The target is a MarR family transcriptional regulator from Alphaproteobacteria.

Target sequence: MTIVDRLRACWGFSPNVNRNVALVDGFLNGKTIAELAQEHRLSKTRTRQIIEKADRLVGGGILTKAEPSEAPPRSDFMAAYRYVWSLAETHRLGSVAPHHFFKELQRAGSLERLVDHIKRYPKRAPLTCELIRLVWLKETGESPWPAMKRSKIAIAEPGCASDHPDRGLHCQRALEPAVRELVESAAAAGWTNDEIAGALLEVARAHQM

Starting minibinder sequence: MTVLERAREAFDRGEFKSPQSRGLFLFLEFVSELKPNISEEDVEEALKLVHKGKKDEAFDLLEEILEEN

Computed backbone of the complex, before any changes:
């Protein structure tokens, strides 16, 4: 485990963890406090404070620079990324979920911390959460929460006459939950919100012709 | 502005058309966080594979880049 990995574990869910790790990594690679402060738009004083705190957290070795830390094997990262990507493909979780998995893992510091966090604060990203569940299941043999369901949302029957002045609004309300689920699935597959909205408009126009 | 920064703007404008190319761009961006000294030439080569959605070739190239010191 590198010094950077230890710092990530210690800083956990700090909103500034990625910035702070980048500062320490830059310092270990020879950048000055002044260079780092300028790059990250911080004062020299604040930059020094972050690095000094990091040095204390890992028990020394950052400020002395006596020996460079050993980088983690990059082949292990690539194998993990290929594995998680393949799992997402197999379970049709989209091409964006692997990126979100690794960003969430990076923020949490470990898979165990990520899983524990999601148990306490469930996310509204069902495909990413399912990918995390599948990885945990493969690693431990136990599912940390129920498998994602792809529920079929029933469309409400018209509750008003065909000439009712609000019949269009009633139709919109009946369709909205199913459309919301479709939009969320399309976004998880990697489409932008603008692309999804435009496609839905064109599909709707085609049905009226 | 770096090649990657320009590509990020193109990504935000929706110029990466396929879901696979979008996922691969995000992966390239993550790799560049891990190797900040990645060359502009390597980023350009990777982006060609990303735009084409060539997952296995993109992974092979980026693995090679990460293994360089």

All structures and outcomes below are computed predictions, plausible but untested by experiment.

Q: Our first candidate is Q20R/F30S, in the binder's second helix. Q20 grazes the target's W85, E89 and S95, while F30 rests against its F77, F102, K103 and Q106. Is this candidate predicted to bind less well than the starting design?

A: No, about as well, and the starting design remains the current lead. The binder shifts, R20 forms a salt bridge with target E89, and S30 only brushes target F77 and H99. The new charge pair may offset the lost packing, but neither substitution is tested alone.

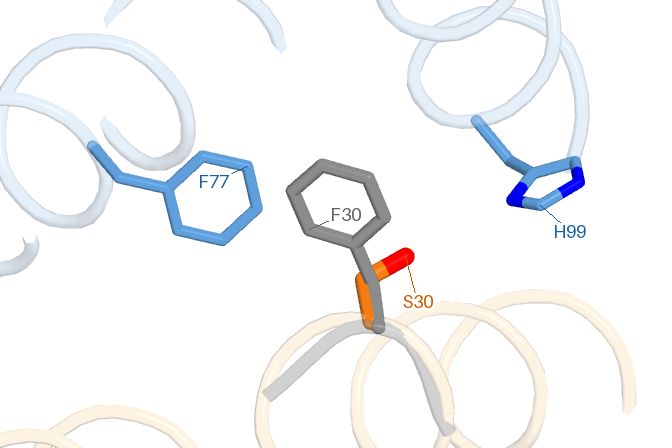
F30S beside target F77 and H99, with the old side chain gray, the new one orange and target residues blue. The close-ups each come from a single predicted structure, whose polar contacts are dashed; the description keeps to bonds found in a majority of the models.

Q: E33L replaces a second-helix glutamate that forms a salt bridge with the target's K103. A colleague expects poorer binding. Does the prediction agree?

A: Yes, predicted binding is far poorer. The binder cannot be placed reliably, so we have no new contacts to inspect. Leucine cannot pair with a lysine's charge, which suggests that this bridge helps hold the binder in position.

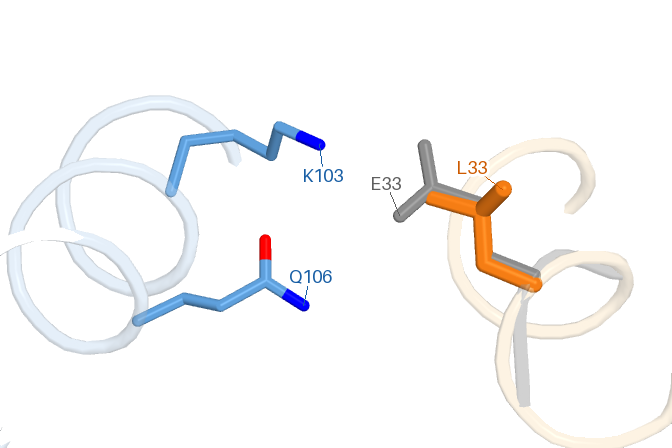
E33L overlaid on the earlier pose, with target K103 and Q106.

Q: Q20F/E63W introduces two aromatic rings. Q20 lightly touches target W85, E89 and S95. E63, in the binder's fourth helix, lies against target M78 and pairs with R82. Is the modelled effect on affinity enhancing, neutral or detrimental?

A: Strongly detrimental, with no dependable pose. A bulky tryptophan may fit poorly beside target M78 and R82, though the phenylalanine could also be responsible.

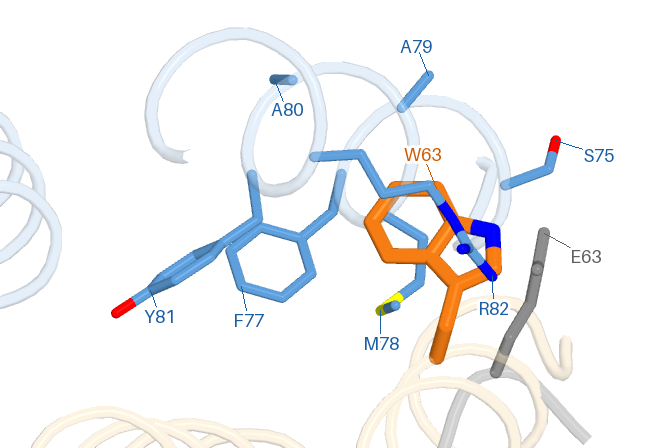
E63W overlaid on the earlier pose, near target S75, M78, Y81 and R82.

Q: Q20N shortens the glutamine that skims target W85, E89 and S95 while keeping its amide. Should we prioritize it when choosing binders to make?

A: Yes, predicted binding rises, and this candidate becomes the current lead. N20 now packs against target W85. The shorter, less flexible side chain probably settles more readily on the indole ring, and as the only substitution it earns the credit.

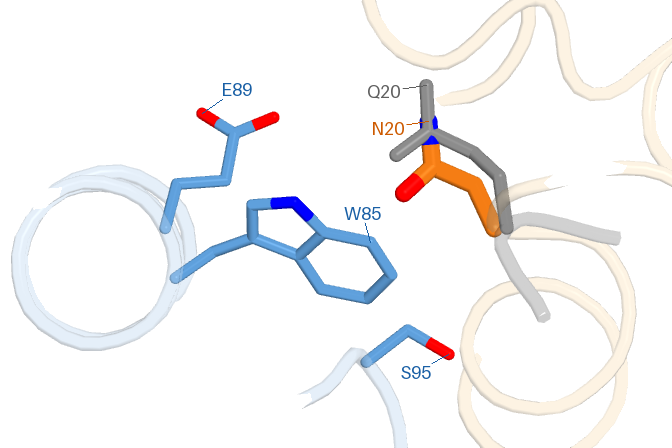
Q20N with target W85, E89 and S95.

Q: Consider K55G/E63K, both in the fourth helix. K55 lies against target W85 and forms a salt bridge with E89, while E63 meets target M78 and R82. Does modelled binding survive intact?

A: No, it weakens greatly, and no trustworthy pose emerges. Glycine removes a charge pair and can loosen a helix, while K63 puts a positive charge near target R82. Either or both could explain the loss.

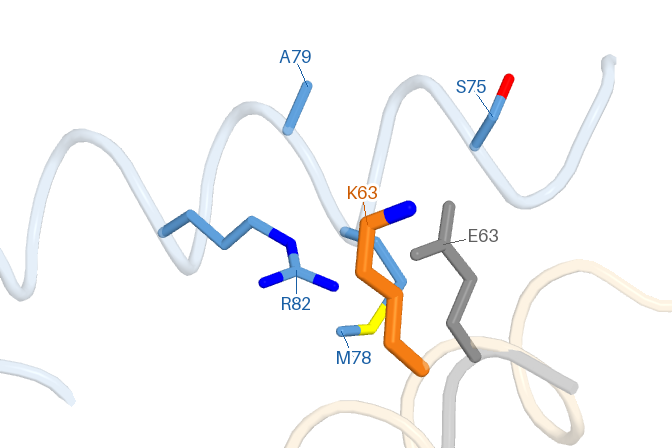
E63K overlaid on the earlier pose, with target S75, M78, A79 and R82.

Q: F59Q/E67D alters the same helix. F59 nestles among the target's M78, Y81, R82 and W85, and E67 just reaches its S75. Is this candidate expected to bind less well than the current lead?

A: Yes, far less well, and its placement is uncertain. The likelier cause is glutamine, a polar replacement for a ring in largely hydrophobic surroundings, although we cannot separate it from E67D.

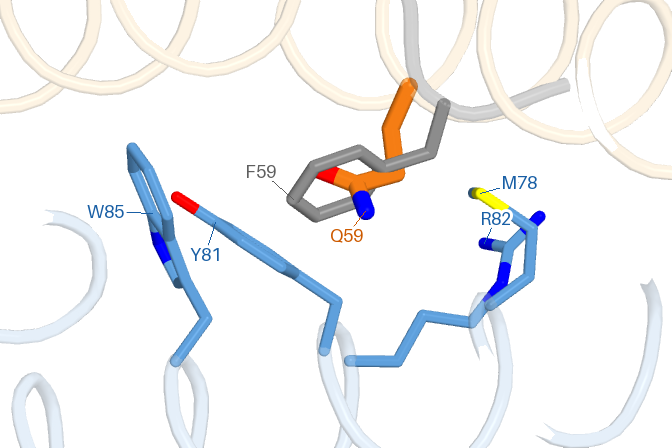
F59Q overlaid on the earlier pose, among target M78, Y81, R82 and W85.

Q: F27A/E67N removes a second-helix ring that contacts target F77, M78 and Y81, and neutralizes the glutamate grazing target S75. My colleague thinks binding will suffer. Is that the prediction?

A: No, predicted binding is stronger, and both substitutions join Q20N in the current lead. The binder shifts, with A27 against target Y81 and N67 against target S75. Binder L62 gains contact with target M78, while binder L66 leaves target F77. The small alanine may let the helices seat more favorably, but the gain belongs to the pair.

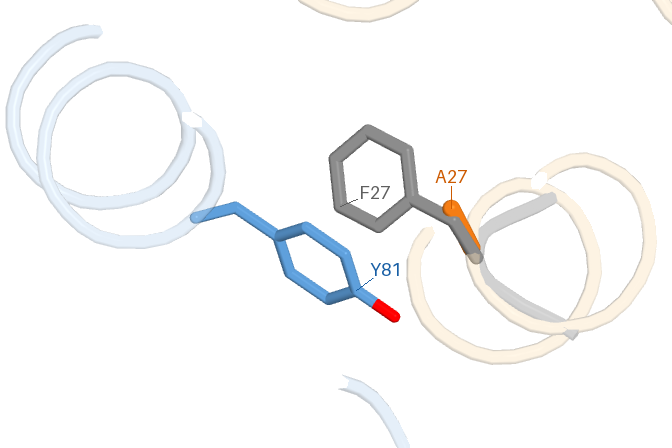
F27A beside target Y81, with the old binder overlaid on the new pose.

Q: F59W/D60Y enlarges the ring sitting among target M78, Y81, R82 and W85, and replaces an aspartate that pairs with that same R82. How would you classify the computed effect: enhancing, neutral or detrimental?

A: Detrimental, by a wide margin. W59 keeps the same neighbors, but Y60 finds no lasting partner. As the binder moves, its N20 leaves target W85 and its G23 loses a backbone hydrogen bond to target S95. Extra bulk, the missing salt bridge or both may be to blame.

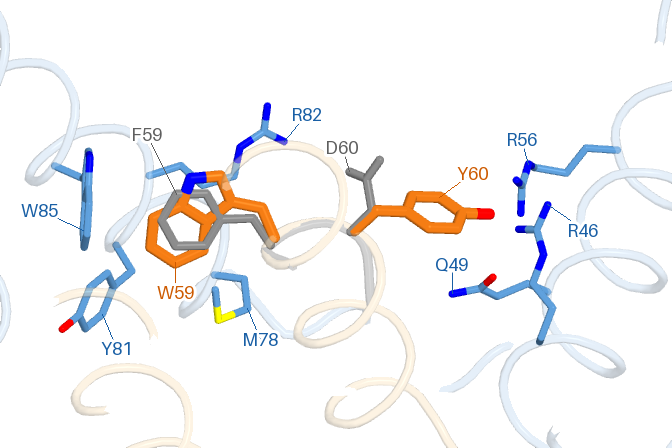
F59W/D60Y with target residues including M78, Y81, R82 and W85.

Q: N37D/L62M changes a binder loop residue with no stable target contact, along with the fourth-helix leucine touching target M78. Does it deserve priority?

A: Not particularly, since predicted binding is about unchanged. The pose shifts, but D37 stays unengaged and M62 still meets target M78. Methionine seems to supply much the same hydrophobic surface as leucine. We keep the current lead.

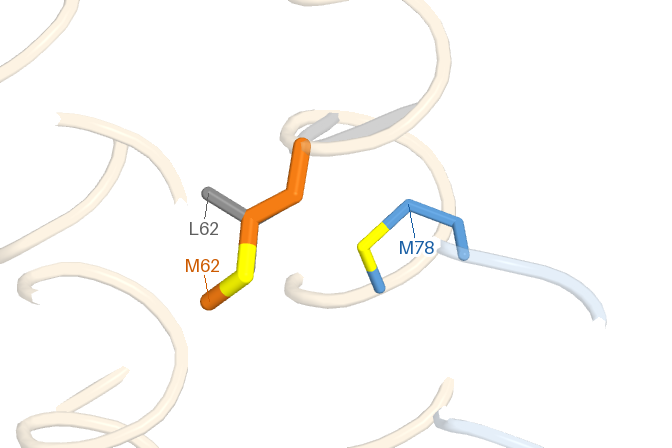
L62M beside target M78.

Q: L66F/E68L sits near the binder's C terminus. L66 touches target M78, while E68, in the loop beyond the fourth helix, has no consistent partner. Is binding predicted to survive intact?

A: Yes, intact, though without a gain to carry forward. In a shifted pose, F66 reaches target S75, F77 and M78, and L68 meets target K53. Meanwhile binder L62 loses target M78, and binder F59 loses its backbone hydrogen bond with target R82. The gains and losses plausibly cancel.

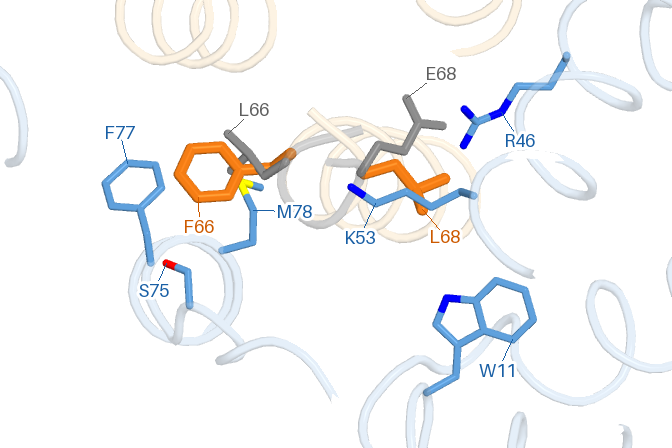
L66F/E68L with target residues including K53, S75, F77 and M78.

Q: D56E lengthens a fourth-helix acid that only just reaches the target's R82. Should we expect it to bind less well than the current lead?

A: No, it is predicted to bind just as well, and the lead stands. E56 forms a salt bridge with target R82, but binder F59 loses its backbone hydrogen bond to that residue. Since the binder's D60 and E63 already pair with this arginine, another acid may add little.

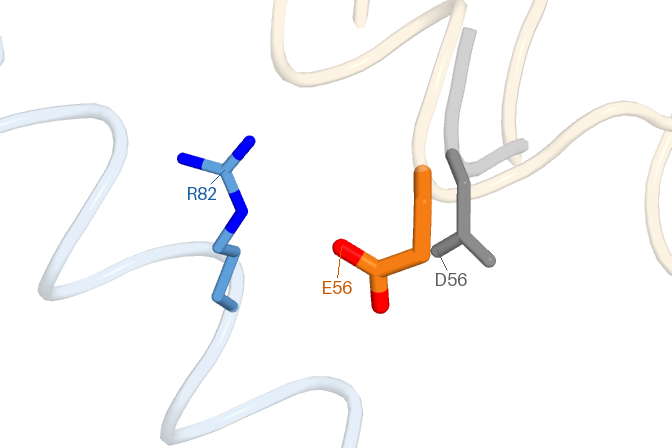
D56E beside target R82.

Q: L26Q puts an amide in place of the second-helix leucine lying against target V96 and H99. Suppose a colleague suspects weaker binding. Would you agree?

A: The prediction does: binding is far weaker. Q26 still meets target H99 but loses V96, the binder shifts, and its G23 gives up the backbone hydrogen bond to target S95. This patch appears to need a hydrophobic side chain, which may also steady the nearby backbone contact.

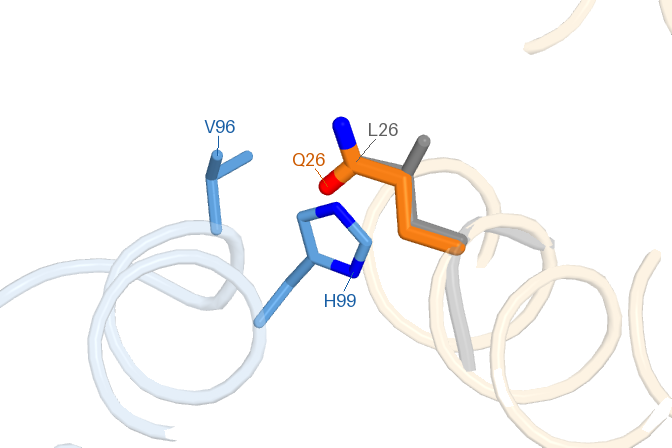
L26Q with target V96 and H99.

Q: V3I/F30M changes a first-helix valine with no regular target contact, and the ring touching target F77, H99, F102 and K103. Is the predicted effect enhancing, neutral or detrimental?

A: Neutral, so neither substitution is kept. The pose moves, I3 remains unengaged, and M30 retains target F77, H99 and F102. A flexible hydrophobic chain can apparently stand in for the ring here.

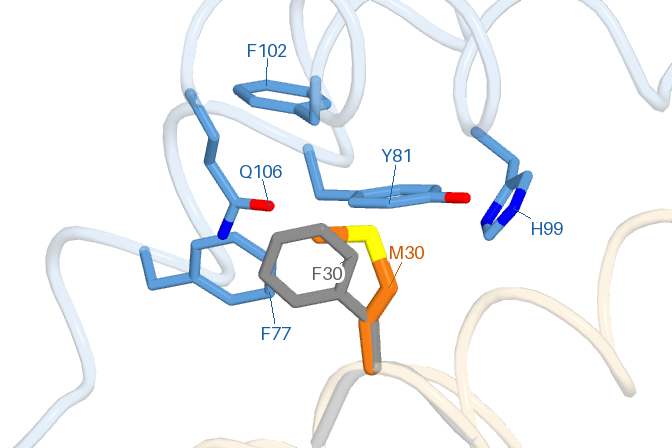
F30M with target F77, Y81, H99, F102 and Q106.

Q: E63H returns to the glutamate that packs against target M78 and bridges to R82. Should this candidate move up our list?

A: There is no special reason, as computed binding stays level, and the lead is unchanged. H63 lies against target S75 and M78 without the salt bridge, and a backbone hydrogen bond with target R82 passes from binder F59 to D56. The bridge thus looks dispensable in this lead. The earlier losses involving E63W and E63K may instead reflect bulk, positive charge or their companion substitutions.

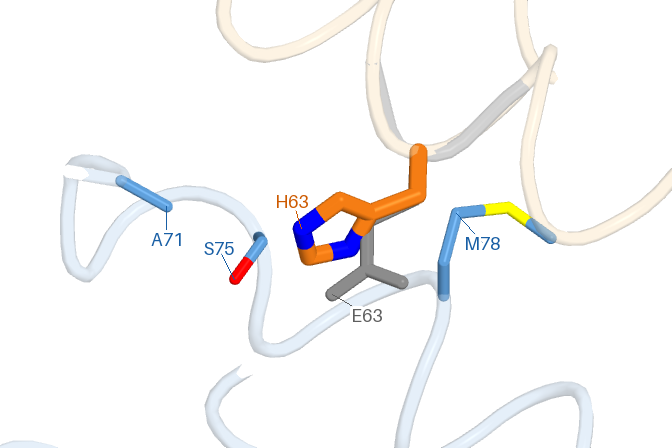
E63H with target A71, S75 and M78.

Q: L34F/L62E replaces two leucines, one in the second helix against target F77 and one in the fourth against target M78. Does predicted binding come through intact?

A: No, it weakens. F34 and E62 keep those same partners, and binder L66 even gains target R74, so the contacts do not explain the result. A charge beside methionine may be costly, or the larger ring may fit less comfortably.

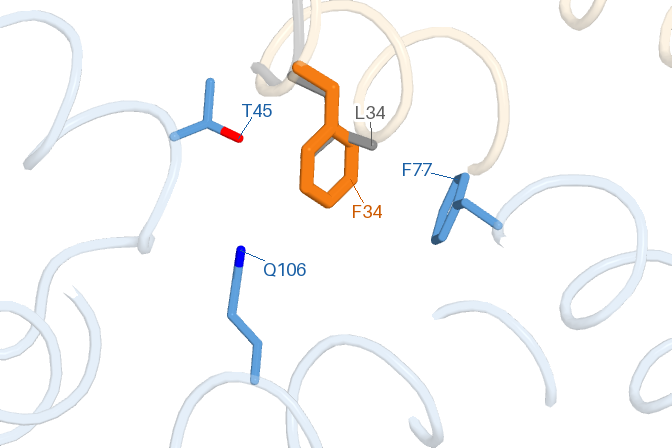
L34F with target T45, F77 and Q106.

Q: N67H puts an imidazole where the binder's asparagine rests on target S75. Is this candidate modelled to bind less well than the current lead?

A: No, about equally well, and we retain N67. The binder shifts, and H67 both touches target S75 and hydrogen bonds to its backbone. That bond may merely replace one with water, yielding little net benefit.

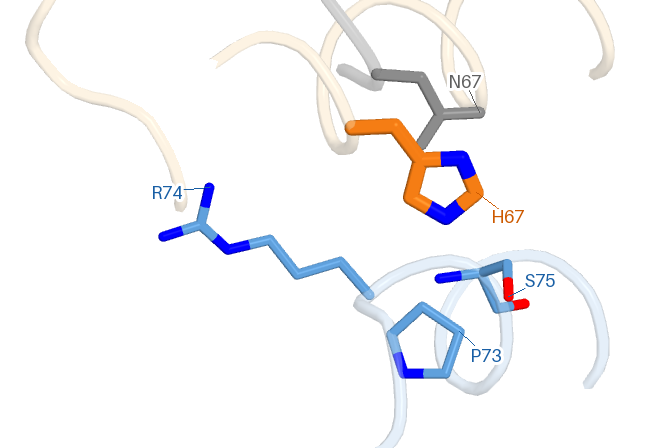
N67H with target P73, R74 and S75.

The best design overall is Q20N/F27A/E67N, which is predicted to bind far better than the start and has a confidently modelled interface.

Final sequence: MTVLERAREAFDRGEFKSPNSRGLFLALEFVSELKPNISEEDVEEALKLVHKGKKDEAFDLLEEILNEN

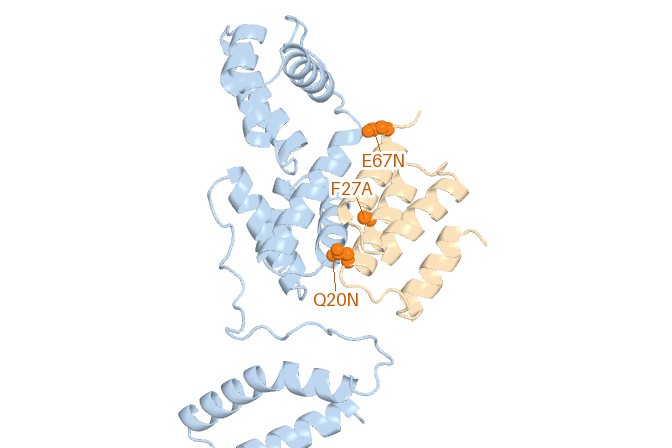
The final complex, with the target pale blue, the binder pale orange and the Q20N/F27A/E67N side chains as orange spheres.

So what does this target want from a binder? The predictions favor a hydrophobic face built from the second and fourth helices. Binder L26 covers target V96 and H99, and binder F59 sits among target M78, Y81, R82 and W85. Leucines at binder positions 34, 62 and 66 add packing on target F77 or M78, and methionine is tolerated at binder positions 30 and 62. Around this face, the favored design has complementary charges: binder E33 with target K103, binder K55 with target E89, and binder D60 with target R82. Of these, only E33 is tested alone.

The predictions also favor smaller side chains in places: asparagine at binder position 20 against target W85, and alanine at 27 together with asparagine at 67, against target Y81 and S75. They argue against glutamine at binder position 26 and leucine at 33. With less certainty, because the substitutions come in pairs, they discourage replacing the binder's K55, F59 or D60, placing tryptophan or lysine at 63, phenylalanine at 20 or 34, or an acid at 62. An extra salt bridge or hydrogen bond does not by itself ensure better predicted binding.